Side-chain swaps in a nanobody against a DUF4911 protein

The target was a bacterial DUF4911 domain-containing protein, possibly one domain of a longer chain. The binder was a 118-residue nanobody, numbered here sequentially rather than by an antibody scheme.

Target sequence: MLLRYFRVDRRDIGYFRFTLEAYEGLATLSTLDAQNGIVVLSIPECFAEDVAALLTALAHEMSLTEISFSDDLALPLPLKQETHNDS

Starting nanobody: EVQLQESGGGLVQAGGSLRLSCAASGSTFPIIAMGWYRQAPGKQREVVAVILSDGAIDYVDSVKGRFTISRDNAKNTVYLQMNSLKPEDTAVYYCNVILDDEDGTSEWGKGTLVTVSS

Here is the predicted structure of the unmutated complex.
């Protein structure tokens, strides 16, 4: 299994998952942080090129930023609210 | 609502070992990801290891070869075997689970302190 991590707009997670389901068997999407749009794809090595082609096409339709497991996932989780005094 | 019970933290000498456990209960949805994060004093929380429901695993580079994540799906429990511990591993370790629901619900444990003395 090859793991690839992405930050997307949280509103696009459903579309991302729907798109991958249309190509059943290529990769599985898991959400690591829904609020911050962090997802991971589990990719069988034999489908790595097919998934790369799909991701290239998908990047034309939505914001899709590849991130690293250690460096970019080291950001604070979960998102904390600032102190609220009204509203 | 998912409840997370962490255990296994403590004080250990450098070079020593600890095993963390985190049991998840009360989930009405399958758990698609389980992980361990840590936060050292004055630092941001960082990822340590993640294990997915398909068995895929990843580690932060600083723990590769020393830490091993595993899960027991029958018990909804994730483990972190920590070997060759270093003072820089000192932190509060948090269990995290992600549910296979429409919202991608994430739950966090309260944390367990690991202190590695030189």
């Amino acid at each position: 299994m090859l793991l690839r991590y992405f930050r997307v707009d949280r509103r696009d997670i459903g579309y991302f998952r729907f798109t991958l389901e249309a190509y059943e068997g290529l990769a599985t999407l898991s959400t690591l942080d829904a609020q911050n749009g962090i997802v991971v794809l589990s990719i069988p090595e034999c489908f790595a090129e097919d998934v790369a082609a799909l991701l290239t096409a998908l990047a034309h339709e939505m914001s899709l930023t590849e991130i690293s497991f250690s460096d970019d996932l080291a950001l604070p989780l979960p998102l904390k609210q600032e102190t609220h005094n009204d509203s | 609502e998912v409840q997370l019970q962490e255990s296994g933290g403590g004080l250990v000498q450098a070079g020593g070992s600890l095993r963390l456990s985190c049991a998840a209960s009360g989930s009405t949805f399958p758990i698609i990801a389980m992980g361990w994060y840590r936060q050292a004093p004055g630092k941001q929380r960082e990822v340590v290891a993640v294990i997915l429901s398909d068995g895929a695993i990843d580690y932060v580079d600083s723990v590769k070869g020393r830490f091993t994540i595993s899960r027991d799906n029958a018990k909804n429990t994730v483990y972190l075997q920590m070997n060759s511990l270093k003072p820089e591993d000192t932190a509060v370790y948090y269990c995290n689970v992600i549910l296979d629901d429409e919202d991608g619900t994430s739950e966090w444990g309260k944390g367990t302190l690991v202190t590695v003395s030189s």

The site comprised target strand residues, including Leu3, Tyr5, Ser30, Leu32 and Ser42, and a loop stretch from Phe69 to Pro78. The starting nanobody met the strands with its three CDR loops and the loop stretch with CDR2 and its framework. All structures and binding changes came from computational prediction, and none was measured. Each mutant was made from the best design so far, called the baseline, and compared with it.

1. The first mutant combined Leu52→Asn in CDR2 with Ile98→Phe in CDR3. Leu52 had grazed target Leu3, Ser30, Val40 and Ser42, while Ile98 had rested on target Leu32. The change was predicted to hurt binding, and no reliable pose emerged. A polar amide may have suited the partly greasy strands poorly, or the ring may have crowded target Leu32. Neither swap was kept.

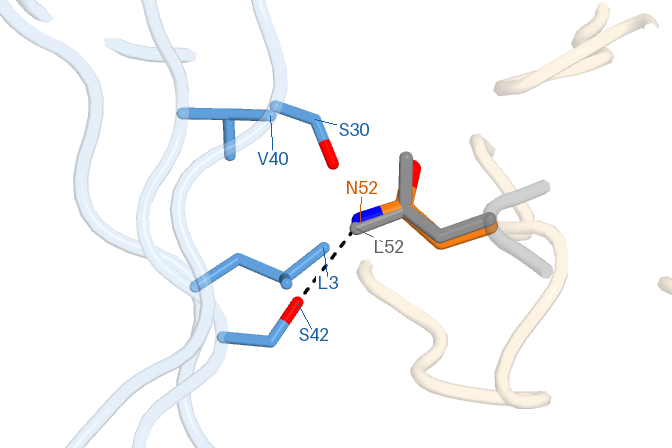
Leu52→Asn near target Leu3, Ser30, Val40 and Ser42, with the old side chain gray, the new one orange and target residues blue. In every panel, a dashed line is a polar contact in that particular model; the description keeps to bonds found in a majority of the models.

2. Ile98→Val and Asp103→Glu both fell in CDR3, where Ile98 had packed against target Leu32 and Asp103 had brushed target Ala34. After these swaps, the predicted affinity was higher. The shorter valine still reached Leu32, and the longer glutamate still only brushed Ala34, so the contacts explained neither the gain nor which swap supplied it. This mutant became the baseline.

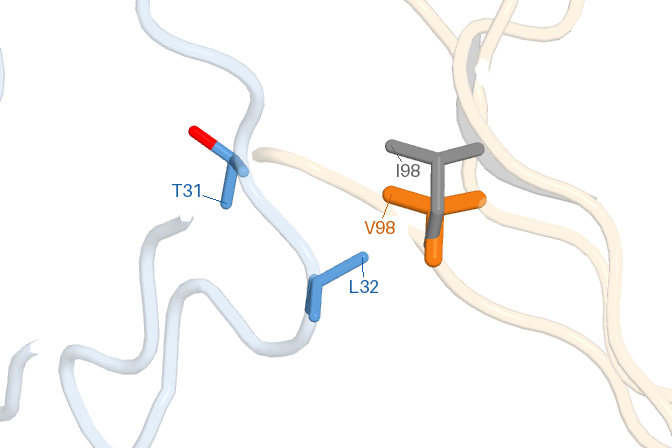
Ile98→Val beside target Thr31 and Leu32.

3. Asp58→Asn removed a charge from CDR2. The aspartate had lain against target Leu3, Tyr5 and Phe69 and hydrogen-bonded to Tyr5. Introducing the amide gave looser predicted binding. The pose shifted, and Asn58 touched only Phe69, bonding to its backbone. Binder Val47 also lost target Leu73, and binder Trp108 lost target Leu77. In this background, the Tyr5 bond may have helped hold the nanobody in register. The baseline stood.

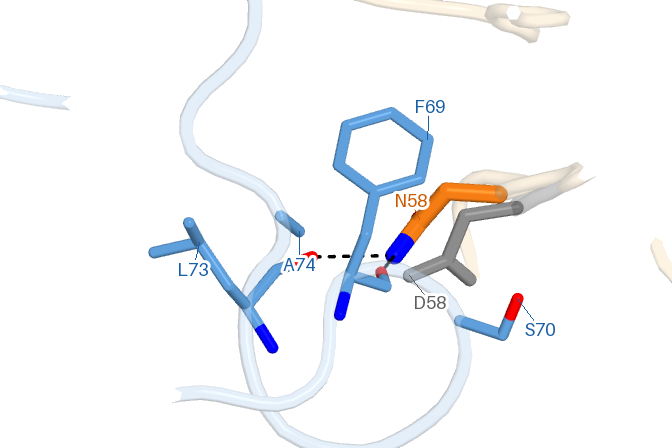
Asp58→Asn near target Phe69, Ser70, Leu73 and Ala74, with the old binder laid onto the new pose.

4. This mutant carried Leu52→Pro, Asp54→Leu and Tyr59→Pro in CDR2, plus Gly104→Tyr in CDR3. Leu52 had packed on target Ser30 and Val40, and Asp54 had hydrogen-bonded to target Ser42. Tyr59 and Gly104 had skimmed target Phe69 and Ala34, respectively. The mutant was expected to bind far less avidly than the baseline and was dropped. It had no dependable pose. Leucine could not replace the Ser42 bond, and the prolines may have distorted CDR2, but no single swap could be blamed.

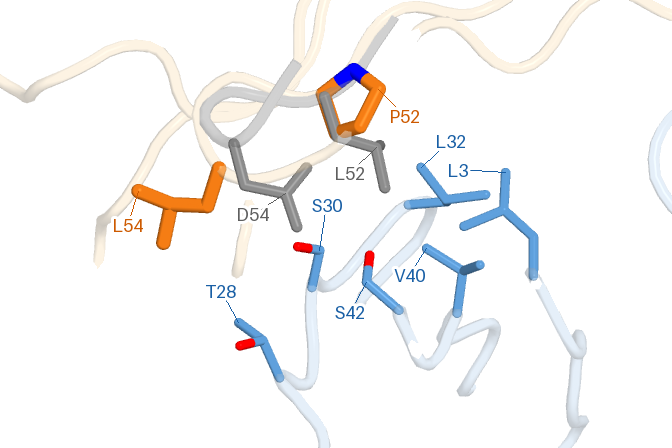
Leu52→Pro and Asp54→Leu laid onto the earlier pose, near target Leu3, Ser30, Val40 and Ser42.

5. Ile32→Val shortened a CDR1 side chain that had leaned on target Thr31. The change was predicted to be about neutral for binding. Valine made only glancing contact with target Ser30 and Thr31, suggesting that close packing here contributed little. The baseline kept isoleucine.

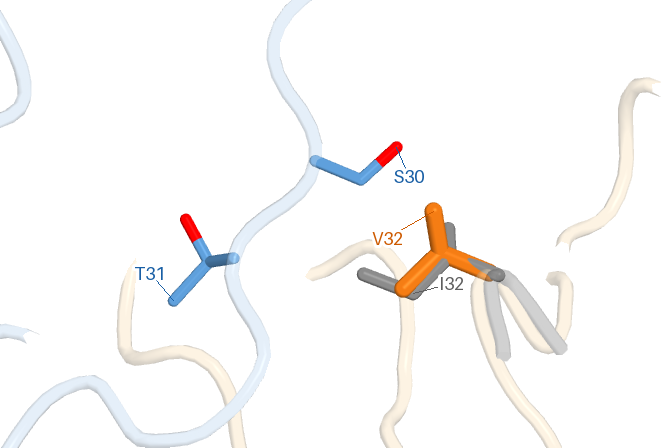
Ile32→Val beside target Ser30 and Thr31.

6. Gly104→Ala added a methyl group to a CDR3 residue that had just reached target Ala34. After the swap, the computed affinity was about the same. Alanine settled against target Thr31, so there seemed to be room for a methyl, though little reward for it. Glycine stayed.

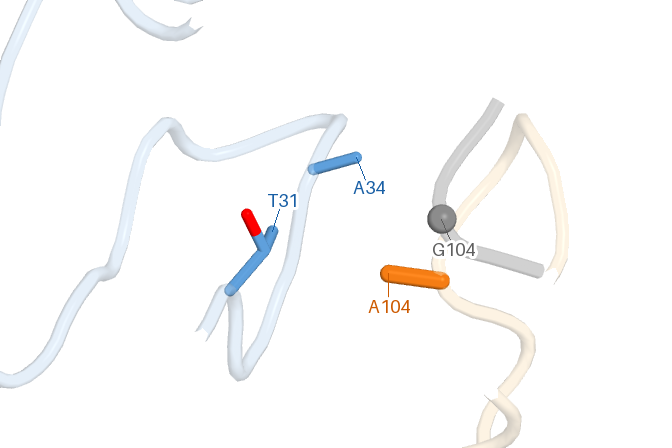
Gly104→Ala near target Thr31 and Ala34.

7. Val50→Thr, Leu52→Ile, Asp58→Tyr and Tyr59→Leu were made together in CDR2. Val50 had packed on target Phe69, which Tyr59 had grazed, and Leu52 on target Ser30 and Val40. Asp58 had contacted target Leu3, Tyr5 and Phe69, with a hydrogen bond to Tyr5. With these swaps came far looser predicted binding, and the mutant was discarded. No pose could be trusted. A bulky ring at 58 or a hydroxyl against Phe69 could have been responsible, but the effects were not separable.

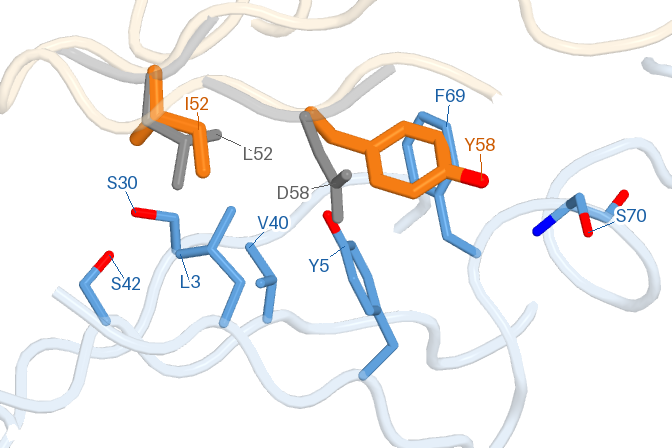
Asp58→Tyr and Leu52→Ile laid onto the earlier pose, near target Leu3, Tyr5, Val40 and Phe69.

8. Leu52→Met was paired with Val98→His. Leu52 had sat on target Ser30 and Val40, and Val98 on target Leu32. The mutant was expected to bind about as avidly as the baseline. Met52 packed against target Leu3 and Val40, while His98 kept Leu32 and hydrogen-bonded to its backbone. However, binder Asp58 stopped packing on target Tyr5, and binder Trp108 lost target Leu77. Gains and losses may have cancelled, and the baseline was unchanged.

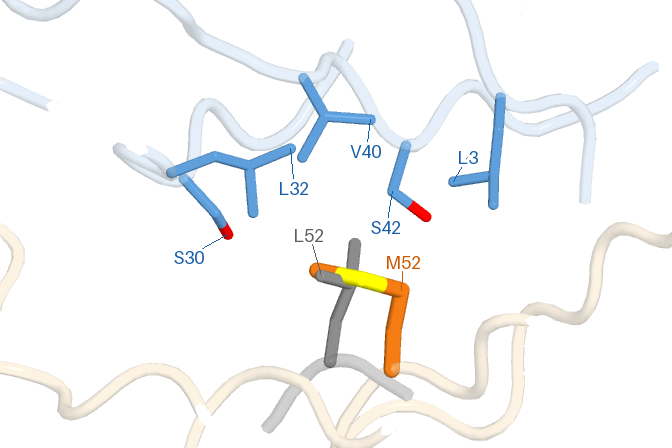
Leu52→Met among target Leu3, Ser30, Leu32, Val40 and Ser42.

9. Val50→Leu and Asp58→Phe enlarged two CDR2 residues that had both touched target Phe69. Asp58 had also packed on target Leu3 and Tyr5 and bonded to the latter. The change was predicted to hurt binding severely and was not kept. The mutant could not be placed with confidence. Although both new side chains were hydrophobic, they may have overfilled the space around Phe69, and phenylalanine had no polar group to offer Tyr5.

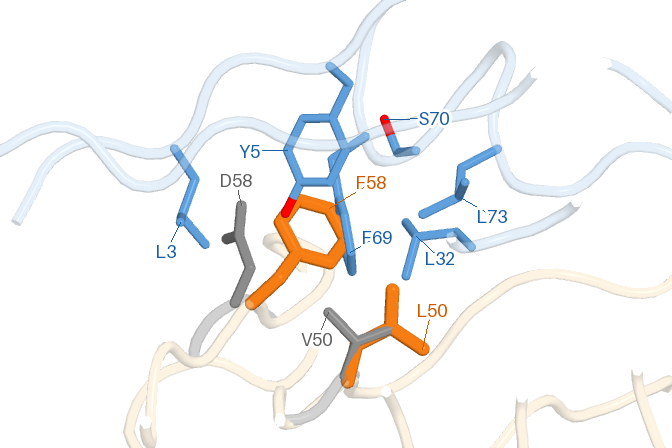
Asp58→Phe and Val50→Leu laid onto the earlier pose, near target Leu3, Tyr5, Phe69 and Leu73.

10. Ile32→Tyr in CDR1 accompanied Asp58→Ser in CDR2. Ile32 had rested on target Thr31, and Asp58 had met target Leu3, Tyr5 and Phe69, hydrogen-bonding to Tyr5. After these swaps, the predicted affinity was far lower, and the pose was uncertain. Serine may have been too short to bond to Tyr5, or the new tyrosine too large beside Thr31. Both were discarded.

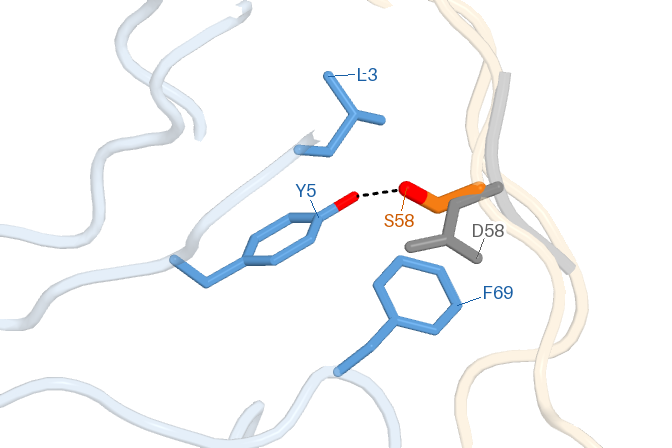
Asp58→Ser with target Leu3, Tyr5 and Phe69.

11. Leu52→Phe put an aromatic ring where the CDR2 leucine had contacted target Ser30 and Val40. Introducing it gave tighter predicted binding. Phe52 spanned target Leu3, Tyr5 and Val40, and its broader cover of this hydrophobic patch probably helped. Elsewhere, binder Glu103 gained a backbone-to-backbone hydrogen bond with target Ala34, while binder Val47 and Asp58 stopped packing on target Leu73 and Tyr5, respectively. This mutant became the baseline.

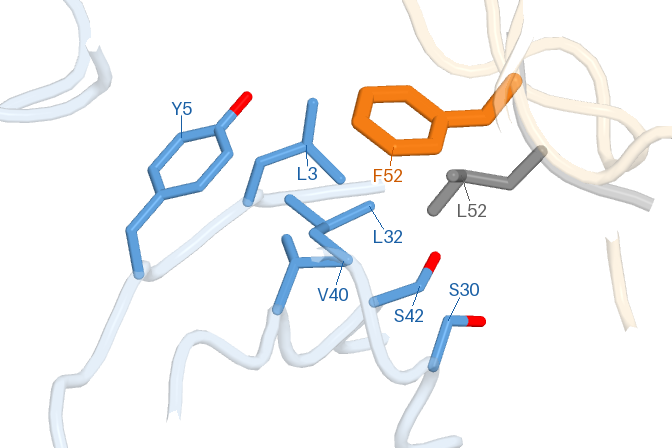
Leu52→Phe among target Leu3, Tyr5, Ser30 and Val40.

12. Ala33→Met in CDR1 was combined with Asp58→Asn. Ala33 had made no lasting contact, while Asp58 had packed on target Leu3 and Phe69 and bonded to target Tyr5. The mutant was expected to bind more avidly than the baseline and replaced it. Met33 reached target Leu32, whereas Asn58 retained only Phe69. Since Asn58 alone had been unfavorable in mutant 3, the new hydrophobic contact was a plausible source of the gain. However, Met33 was not tested alone, and Phe52 had changed the background.

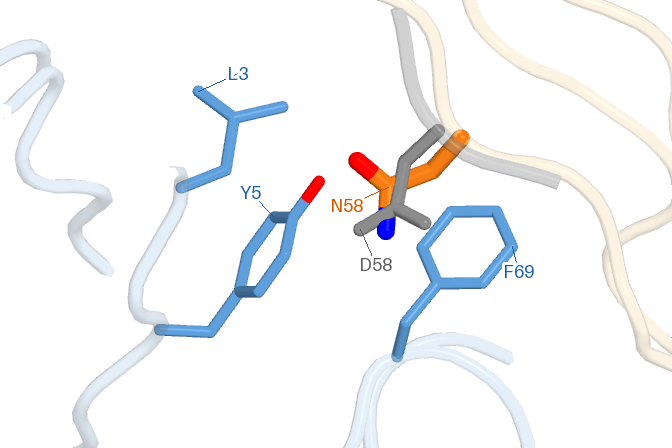
Asp58→Asn with target Leu3, Tyr5 and Phe69.

13. Ala56→Phe and Ile57→Gly altered neighbors in CDR2. Ala56 had packed on target Leu3, which Ile57 had only brushed. The change was predicted to hurt binding greatly. Phe56 still lay on Leu3, but Gly57 made no persistent contact, and binder Asp54 lost its hydrogen bond to target Ser42. Either the added bulk or a more flexible backbone may have displaced the loop. The baseline stood.

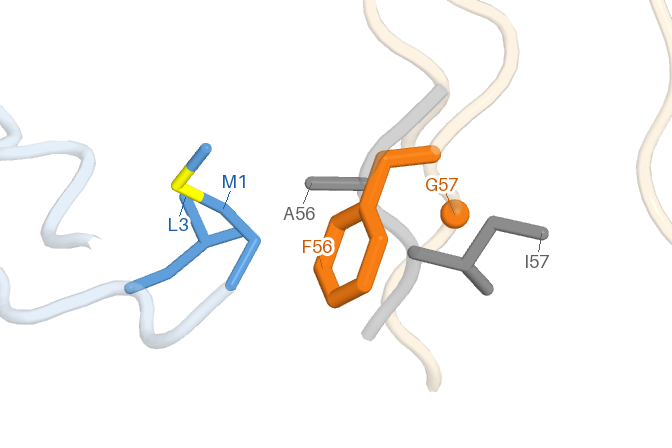
Ala56→Phe and Ile57→Gly near target Met1 and Leu3.

14. Gly104→Gln placed a long polar side chain where the CDR3 glycine had skimmed target Thr31, Leu32 and Asp33. After the swap, the computed affinity was far lower, and no credible pose remained. Given that alanine had been tolerated earlier, the loop probably ran too close to the target strand to admit something this large. Glycine was retained.

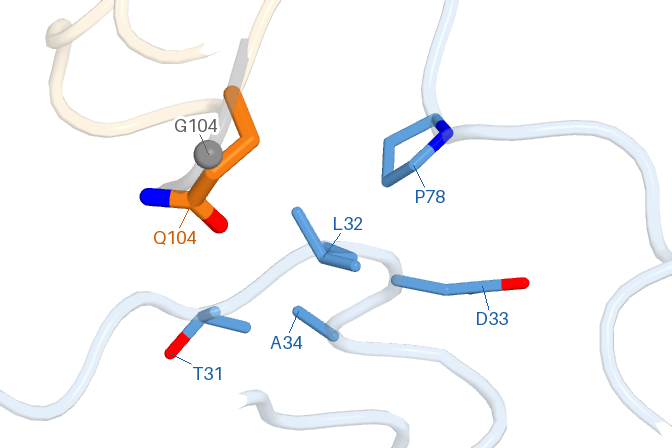
Gly104→Gln near target Thr31, Leu32, Asp33 and Ala34.

15. Phe29→Tyr, Phe52→Leu, Tyr59→Leu and Glu102→Asp spanned all three CDRs. Phe29 had made no regular contact, and Phe52 had covered target Leu3, Tyr5 and Val40. Tyr59 had grazed target Phe69, and Glu102 target Thr31 and Ala34. Together the swaps gave tighter predicted binding, and all were carried forward. Tyr29 stayed clear of the target, Leu52 packed only on Leu3, and Leu59 and Asp102 just reached Phe69 and Ala34, respectively. Binder Ala56 gained target Met1. These contacts did not readily explain the gain, but the ring at 52 was evidently dispensable in this combination.

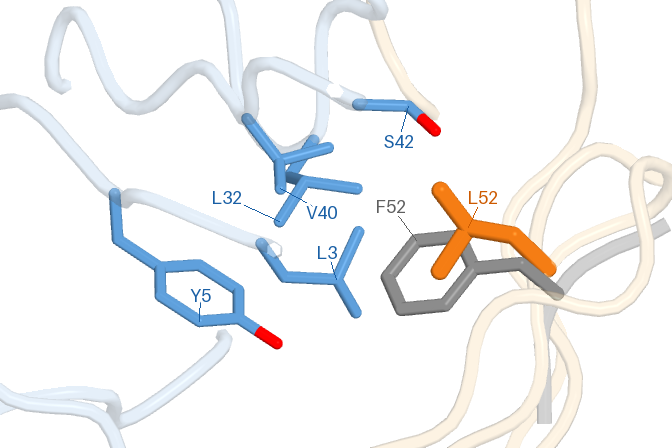
Phe52→Leu among target Leu3, Tyr5, Leu32, Val40 and Ser42.

16. Asn58→Met replaced a CDR2 amide that, in the new baseline, had packed on target Leu3 and Phe69 and hydrogen-bonded to target Tyr5. The mutant was expected to bind far less avidly than the baseline and was rejected. It had no reliable pose. This lone swap suggested that hydrophobic packing could not substitute for a compact polar group beside the Tyr5 hydroxyl.

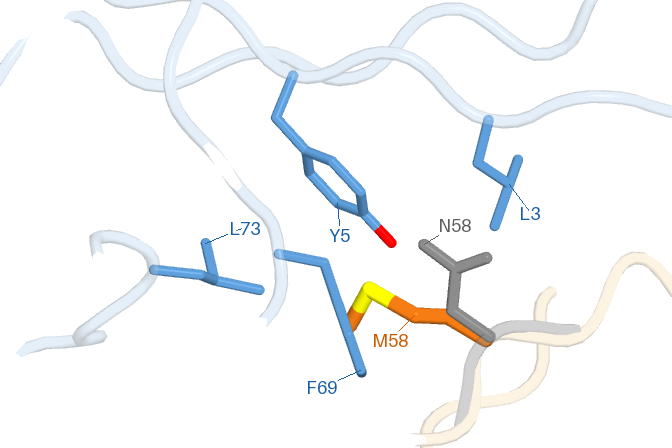
Asn58→Met laid onto the earlier pose, near target Leu3, Tyr5, Phe69 and Leu73.

17. Gly104→Ser added a small polar side chain where glycine had lightly touched target Thr31, Leu32 and Asp33. The change was predicted to hurt binding. Serine packed against these residues and bonded to the Thr31 backbone, but binder Glu103 lost its backbone hydrogen bond with target Ala34. The new contacts may have come at the cost of nudging CDR3 out of place. The baseline kept glycine.

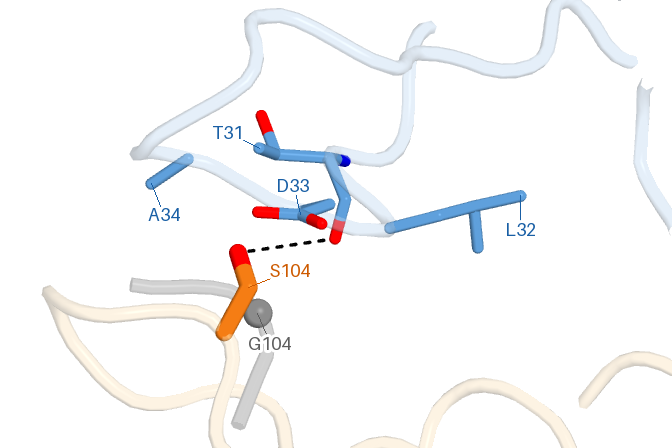
Gly104→Ser beside target Thr31, Leu32, Asp33 and Ala34.

18. Asn58→Gly and Leu59→Phe changed adjacent CDR2 residues. Asn58 had bonded to target Tyr5 and lain against target Leu3 and Phe69, while Leu59 had only brushed Phe69. After these swaps, the predicted affinity was far lower, with no dependable pose. Position 59 had already accommodated a tyrosine ring, so loss of the side chain at 58 was the likelier cause, though it was not isolated. Neither swap was kept.

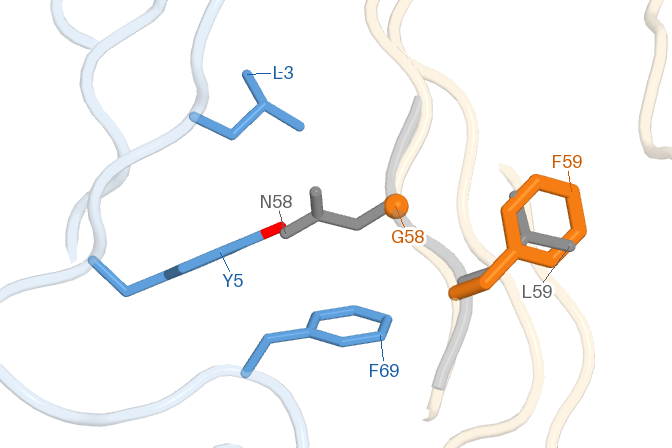
Asn58→Gly and Leu59→Phe laid onto the earlier pose, near target Leu3, Tyr5 and Phe69.

The best design overall was mutant 15. It had a confidently modelled interface and was predicted to bind far better than the start, from which it differed by Phe29→Tyr, Ala33→Met, Asp58→Asn, Tyr59→Leu, Ile98→Val, Glu102→Asp and Asp103→Glu.

Final nanobody: EVQLQESGGGLVQAGGSLRLSCAASGSTYPIIMMGWYRQAPGKQREVVAVILSDGAINLVDSVKGRFTISRDNAKNTVYLQMNSLKPEDTAVYYCNVVLDDDEGTSEWGKGTLVTVSS

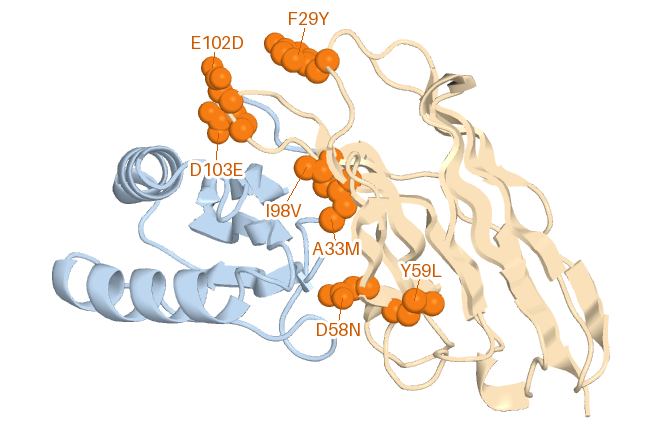
The whole final complex, with the target pale blue, the binder pale orange and side chains that differ from the start as orange spheres.

The predictions favored hydrophobic cover of the target's strands and loop. Binder Met33 and Val98 shared target Leu32, binder Leu52 and Ala56 covered target Leu3, and binder Val47 and Val50 met target Phe69. Position 52 accepted leucine or phenylalanine, and methionine in one pairing. In the framework, which was never varied, Arg45 packed on target Leu77, while Trp108 lay on target Leu75, Leu77 and Pro78 and bonded to the backbone of target Pro76.

The favored design also had well-placed polar groups. Binder Asp54 bonded to target Ser42, and binder Glu103 combined a salt bridge to target Arg10 with a backbone bond to target Ala34. Position 58, facing target Tyr5, suited aspartate or, depending on the background, asparagine. Every mutant with another residue there was predicted to bind far worse, although only methionine was tested alone.

Position 104 suited glycine, or at most alanine. The predictions argued against larger residues there and against removing the compact polar group at 58. Less certainly, because these swaps came in combinations, they also argued against prolines in CDR2, extra bulk at 50 or 56, and loss of the bond to target Ser42.